Designing a nanobody against a pyridoxamine 5'-phosphate oxidase family protein

The target, a pyridoxamine 5'-phosphate oxidase family protein from Actinomycetes: MLWTKFAEQEPDLAERGRLLLAEEHGYVYLSTVTAEGSPRLHPVAPILGDRGLYVAVKRRSPKLVDLRSDPRIALHSTVLPPDDEEFSVRGVVREVEDAGARQAAVIGARGGAQLCSALALFEVDLLEVGWARWSQGKPTRKRWRAEGVRLTTQDTVL

The starting nanobody, numbered sequentially rather than by an antibody scheme: ELQLVESGGGLVQAGGSLTVSCAASGDISRIDIMGWSRQAPGKERELVAEIDRDGDIWYADTVKGRFTISRDNAKNTLYLQMNSLKPEDTAMYYCAAGYDYPDNLLFDHWGQGTQVTVSG

Predicted complex (target, then binder):
Amino acid sequence: MLWTKFAEQEPDLAERGRLLLAEEHGYVYLSTVTAEGSPRLHPVAPILGDRGLYVAVKRRSPKLVDLRSDPRIALHSTVLPPDDEEFSVRGVVREVEDAGARQAAVIGARGGAQLCSALALFEVDLLEVGWARWSQGKPTRKRWRAEGVRLTTQDTVL
Amino acid sequence: ELQLVESGGGLVQAGGSLTVSCAASGDISRIDIMGWSRQAPGKERELVAEIDRDGDIWYADTVKGRFTISRDNAKNTLYLQMNSLKPEDTAMYYCAAGYDYPDNLLFDHWGQGTQVTVSG
């Protein structure tokens, strides 16, 4: 499911994701899968614009090889003290090569931004979203899934 | 704060040459990529040329072979040498920069622009 459809279904959860993935620390962690099936972890700054959620990578990056061989990804927000909130995404990516679609991807993300030609661009298709916050010694959690989805909030033991 | 100041624009006849410059100052240590974009009246801004910290260069097809981008790191100055100018090259030319954060380069810092007008 594209981010825009997710945000229509879960506007409050999507707003927490927008802040935590795109604004608060300037970067998040991206997990990719090698051709051999091994995980890799990368700091990235995802693009969240009017059209959806995107990951941009340098064309010479090892990330590009991974993403073109296996589209499975995860994103996790950066968590630095005193942060008490986290947001995660599991999904698959699709490369965006059309020049008009690339230009449209940055609309609404950062004012006046333009995508460099040196970047490969990937649209994120959401499978699962996770959110957690700690307050007064208790975690609150929400989870969303694209298919048969039930958003749940529950208390858990730390 | 990063500042980008363009200079060297002007009026030139078709087939002529012109070089525009961009001086970078302030928080320059974080710059990873620089480039030139242009905007003609009534059109959207388009990328013209890019150069990254490693010296890798890209040109738009419309300028390839006629324009040369270069960077003087000692002077923190970006250049665009424009040869064989055409009336279609008439535009406001903007210097652009992007900071290095791991593999995420957007042009999000811009100068005020310098006008290039090609007559004939």

All structures and binding outcomes here are computed, not measured.

1. With P102→Y, D103→G and F107→L in the binder's CDR3, predicted binding improves. Proline touches only target P43, whereas tyrosine also reaches Y27, V44 and A45, and its backbone hydrogen-bonds to that of A45. Glycine gives up the salt bridge to target K63, while leucine keeps the backbone bond to target Q114. The broader contact at 102 may outweigh the loss, though no mutation is isolated. All three are carried forward.

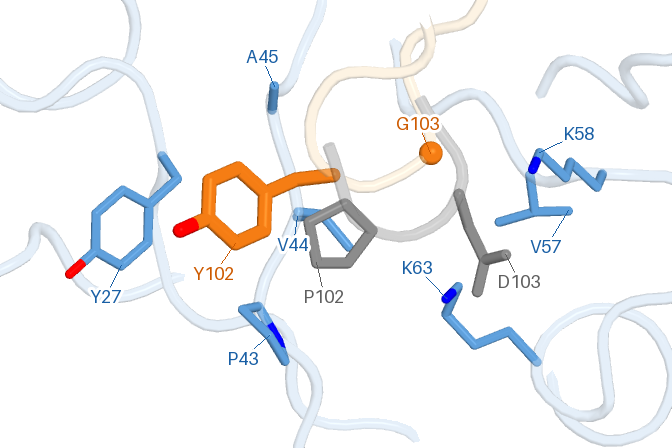
P102→Y and D103→G, with old side chains gray, new ones orange, and target residues including Y27, P43, A45 and K63 blue. Only one of the repeated predictions is pictured each time, with dashes for its possible hydrogen bonds; some don't hold up in repeat predictions, and the text doesn't count them.

2. The G103→D variant is predicted to bind better still, and becomes the best design so far. Glycine only grazes target A56 and L119. The restored aspartate lies against target V57 and K58, hydrogen-bonds to the K58 backbone and pairs with K63. An acid suits these lysines, so the first candidate probably succeeds despite its glycine.

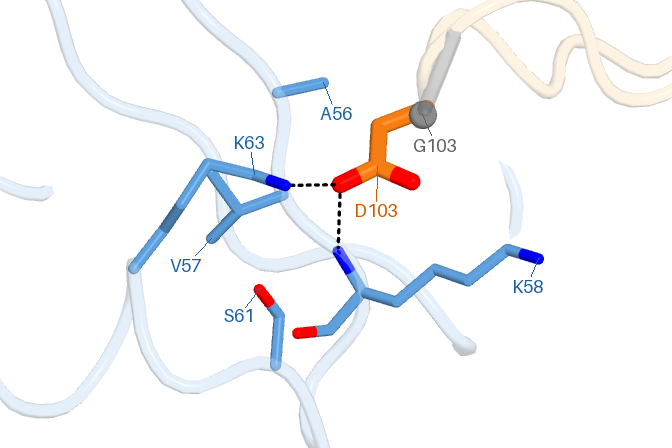
G103→D beside target V57, K58 and K63.

3. W58→N in CDR2 and D100→E in CDR3: modelled binding deteriorates, and both are discarded. Tryptophan rests on target S117, which the smaller asparagine hardly reaches. Glutamate keeps aspartate's salt bridge to target K58. Lost packing is a plausible cause, but the longer acid may also disturb the loop, since binder Y102 and D103 each lose some contact.

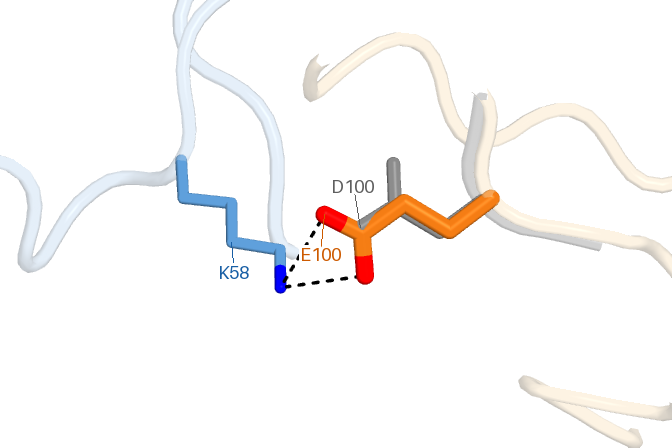
D100→E beside target K58.

4. Once W58→L and the CDR3 mutations Y99→F and N104→L are in the sequence, expected affinity is about unchanged. Binder L58 still covers target S117 and adds A118. Binder L104 trades a hydrogen bond to the target A45 backbone for nonpolar contact with I47, and neither ring at 99 touches the target consistently. Meanwhile, framework R45 and L47 stop packing against target Q114. Gains and losses may cancel, and the candidate is not kept.

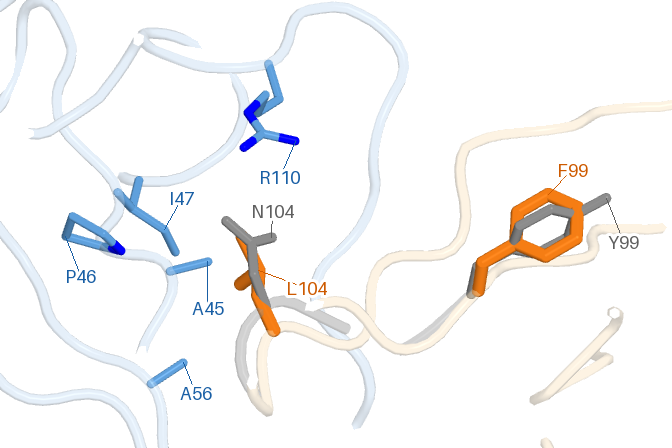
N104→L and Y99→F, with target A45, P46 and I47.

5. Once W58→L, Y99→F and L107→F are made, the computed interaction stays about level with the best design so far, which stands. Binder L58 again touches target S117 and A118. Phenylalanine at 107 retains leucine's backbone bond to target Q114 and contact with C116, and adds packing against Q114. Either hydrophobic side chain seems acceptable here.

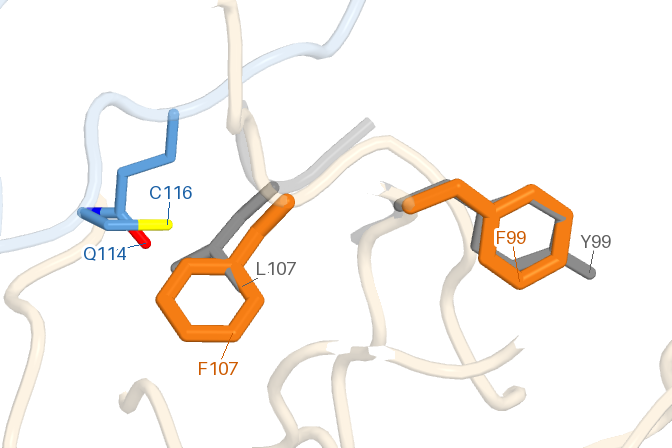
L107→F and Y99→F, with target Q114 and C116.

6. Combining E50→Y in CDR2 with D108→Q in CDR3 is predicted to be strongly unfavorable, and neither is kept. Binder E50 normally hydrogen-bonds to the side chain and backbone of target S117, and binder D108 pairs with target R110. The variant cannot be placed reliably, so its contacts are unknown. A bulky ring probably fits the serine site poorly, and neutral glutamine cannot form a salt bridge.

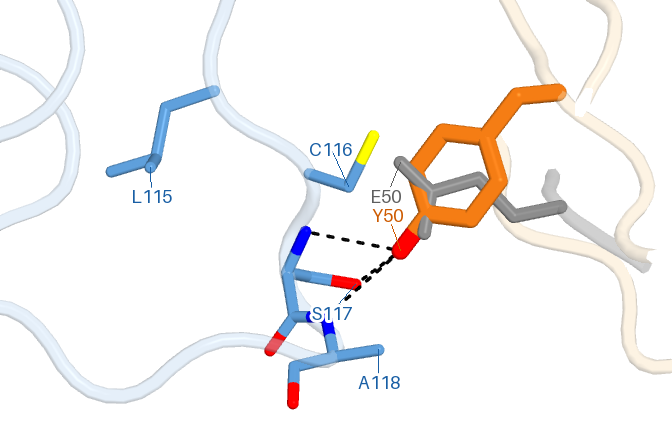
E50→Y beside target C116, S117 and A118.

7. With D103→I and L106→D, predicted binding suffers badly, and the pair is dropped. Isoleucine removes the charge facing target K63, while aspartate puts a charge where leucine nestles against target R110, A113 and L115. No dependable arrangement of the complex emerges, but each mutation plausibly gives its site the opposite of the chemistry it prefers.

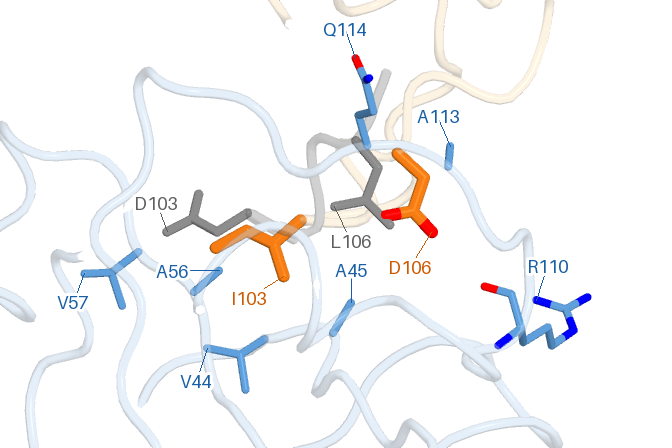
L106→D and D103→I, with target V57, R110 and A113.

8. The variant carrying E50→G and N104→F is expected to bind far worse, and is set aside. Its position on the target is uncertain. Glycine cannot replace glutamate's hydrogen bonds to target S117, and phenylalanine may be too large for asparagine's place beside target A45. Both replacements of E50 accompany large losses, although neither is tested alone.

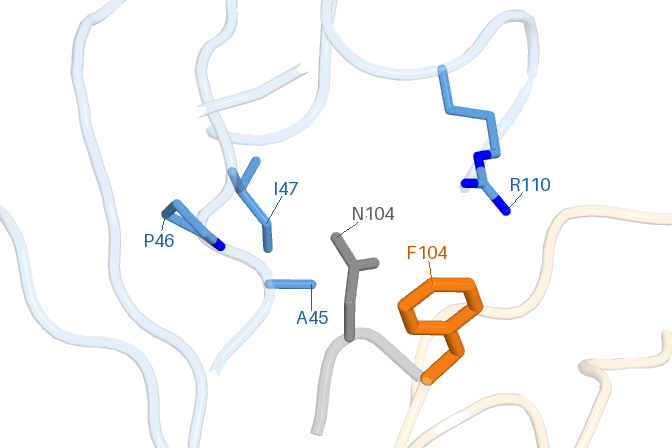
N104→F overlaid on the earlier design's pose, near target A45, P46 and I47.

9. Y102→V and D103→F: computed binding falls far below the best design so far, which is retained. There is no trustworthy pose to inspect. Valine probably covers less of the target surface around Y27 and P43 than tyrosine does, and phenylalanine offers no negative charge to target K63.

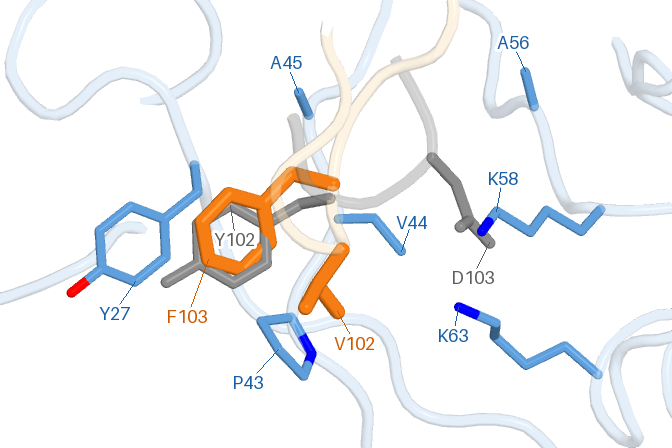
D103→F and Y102→V, with target Y27, P43, K58 and K63.

10. Once D103→L and L105→Y are in the sequence, predicted affinity is much lower, so both are rejected. Binder L103 leaves the lysines for target Y27, V44 and A45. Tyrosine at 105 keeps leucine's contacts with target C116 and L119 and hydrogen-bonds to K58, but binder D100 loses its salt bridge to that lysine. The new contacts apparently cannot repay the lost charge pairs.

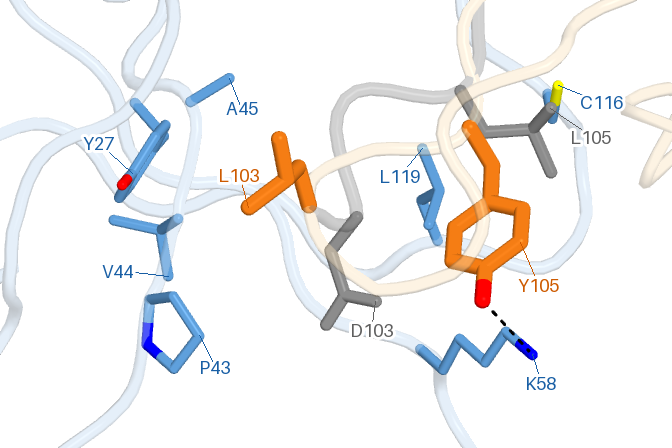
D103→L and L105→Y, with target Y27, K58, C116 and L119.

11. Once L105→W is made alone, the modelled interaction is weakened, and leucine stays. Tryptophan adds contact with target K58 and A118, plus a backbone bond to C116. However, binder Y102 loses its packing and backbone bond to target A45. A large ring here seems to gain its contacts by displacing another part of the loop.

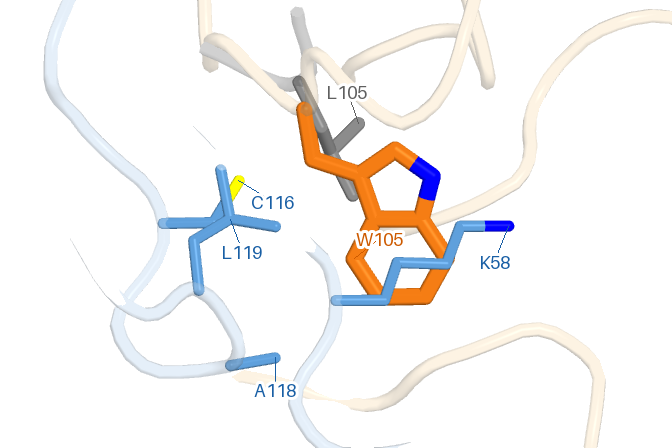
L105→W among target K58, C116, A118 and L119.

12. Together, I33→L in CDR1 and Y101→N and L107→D in CDR3 are computed to be highly unfavorable, and none is kept. Beforehand, binder I33 and L107 both touch target C116, while binder Y101 lies on target G26 and A45 and bonds to the H25 backbone. The variant has no reliable placement. Charge at a nonpolar contact and loss of the aromatic ring are both reasonable suspects.

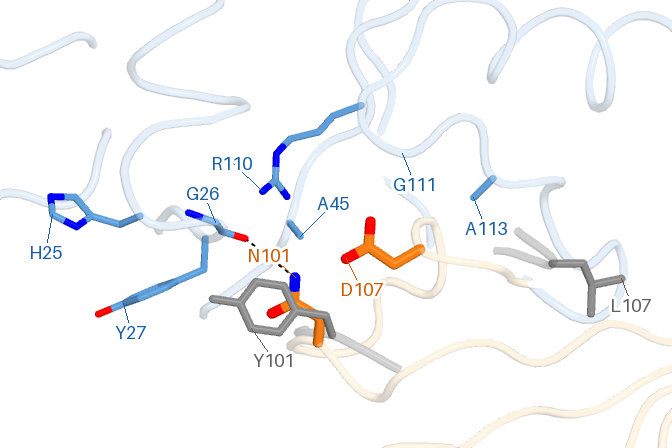
Y101→N and L107→D, with target H25, G26, A45 and A113.

13. With D108→S, predicted binding suffers, so aspartate remains. The acid sits against target R110 and A113 and forms a salt bridge with the arginine, whereas serine makes no lasting contact. This single mutation suggests that aspartate's charge or reach is useful here.

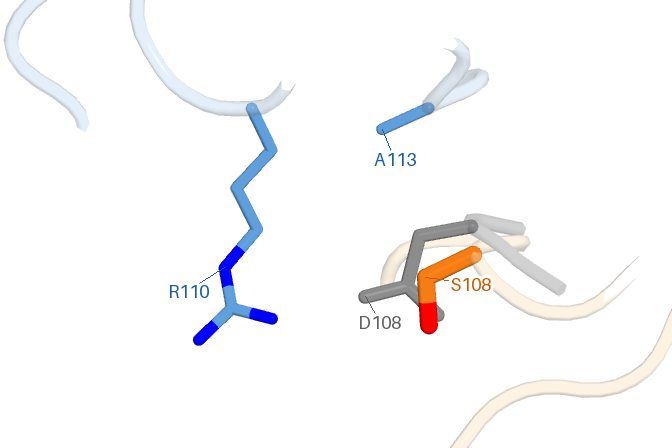
D108→S beside target R110 and A113.

14. The variant with Y102→I, N104→S and L106→M is predicted to bind worse, and is not adopted. Methionine extends leucine's contacts to target I47 and V106, and serine finds a hydrogen bond to target R110. Yet binder positions 102 and 104 both let go of target A45, including its backbone, which may be the greater cost.

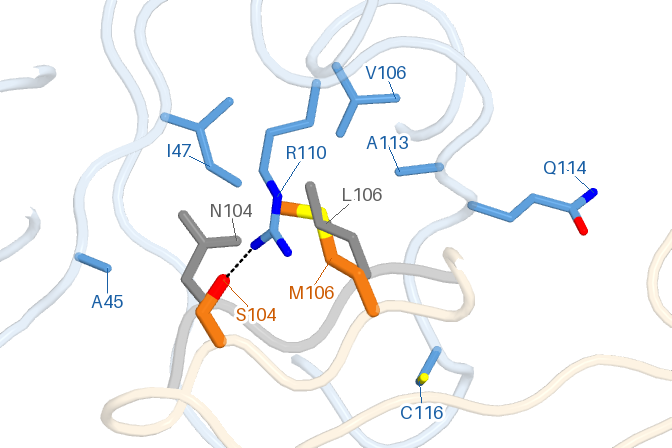
L106→M and N104→S, with target A45, I47, V106 and R110.

15. Y99→F and N104→L: modelled binding improves, and both join the best design so far. Leucine again exchanges asparagine's hydrogen bond for contact with target I47 while staying on A45, and binder L105 gains a backbone bond to target C116. Position 99 still lacks a stable contact, so leucine is the likelier contributor, though the two are not separated. Candidate 4 differs only by W58→L, which suggests that losing tryptophan cancels the gain.

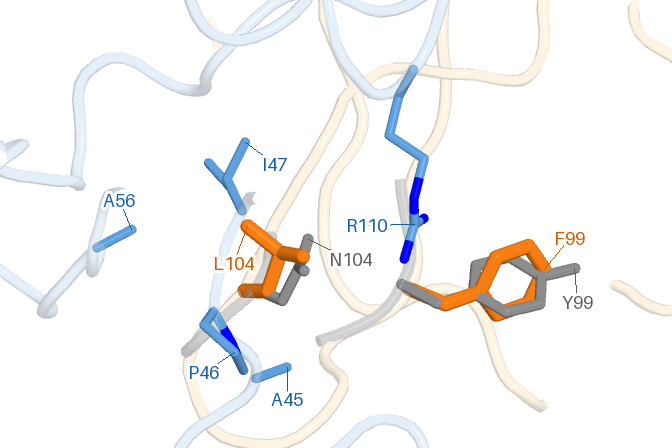
N104→L and Y99→F, with target A45, I47 and A56.

16. Once Y102→Q is in the sequence, expected affinity is lower, and tyrosine is retained. Glutamine preserves the backbone bond to target A45 and contact with Y27, P43 and V44. It no longer packs against A45, however, and binder Y101 loses its bond to target H25. The ring may both cover this patch and steady its neighbor.

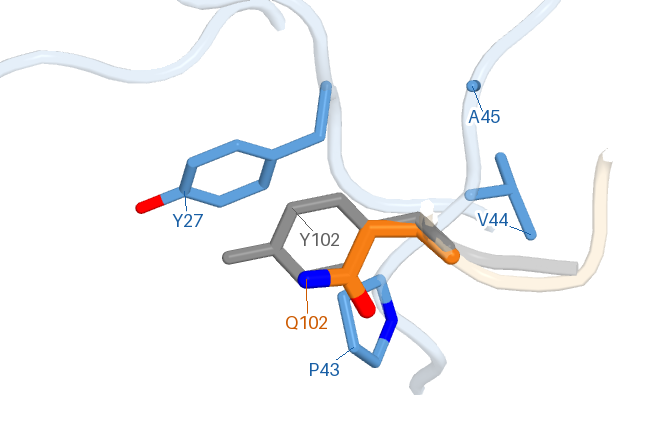
Y102→Q beside target Y27, P43, V44 and A45.

The best design overall is candidate 15, which differs from the start by Y99→F, P102→Y, N104→L and F107→L. It is predicted to bind far better than the starting nanobody, with moderate confidence in the modelled interface.

Its sequence: ELQLVESGGGLVQAGGSLTVSCAASGDISRIDIMGWSRQAPGKERELVAEIDRDGDIWYADTVKGRFTISRDNAKNTLYLQMNSLKPEDTAMYYCAAGFDYYDLLLLDHWGQGTQVTVSG

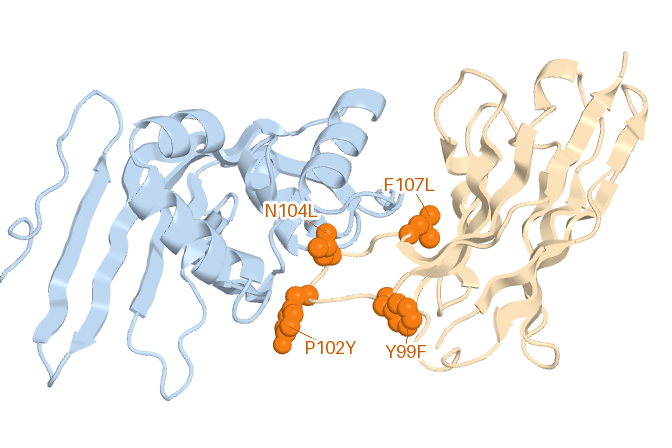
The whole final complex, with the target pale blue, the binder pale orange and side chains that differ from the start as orange spheres.

For this target, the predictions favor a CDR3 that combines aromatic, acidic and aliphatic residues. Tyrosines at binder 101 and 102 cover the target loops around H25–Y27 and P43–A45. Aspartates at 100 and 103 meet target K58 and K63, and aspartate does better than serine at 108, near target R110 and A113. Leucines at 104 through 107 cover target I47, L115, C116 and L119, supported by backbone bonds to Q114 and C116, and phenylalanine also appears acceptable at 107. In CDR2, the predictions favor keeping E50 and W58 against target S117.

They disfavor removing the acid at binder 103, replacing the ring at 102 or enlarging 105. Charge at 106 or 107 and replacement of E50 also look costly, though that evidence comes only from combined mutations. Added contacts tend not to improve predicted binding when the binder gives up its hold on target A45 or the lysines to make them.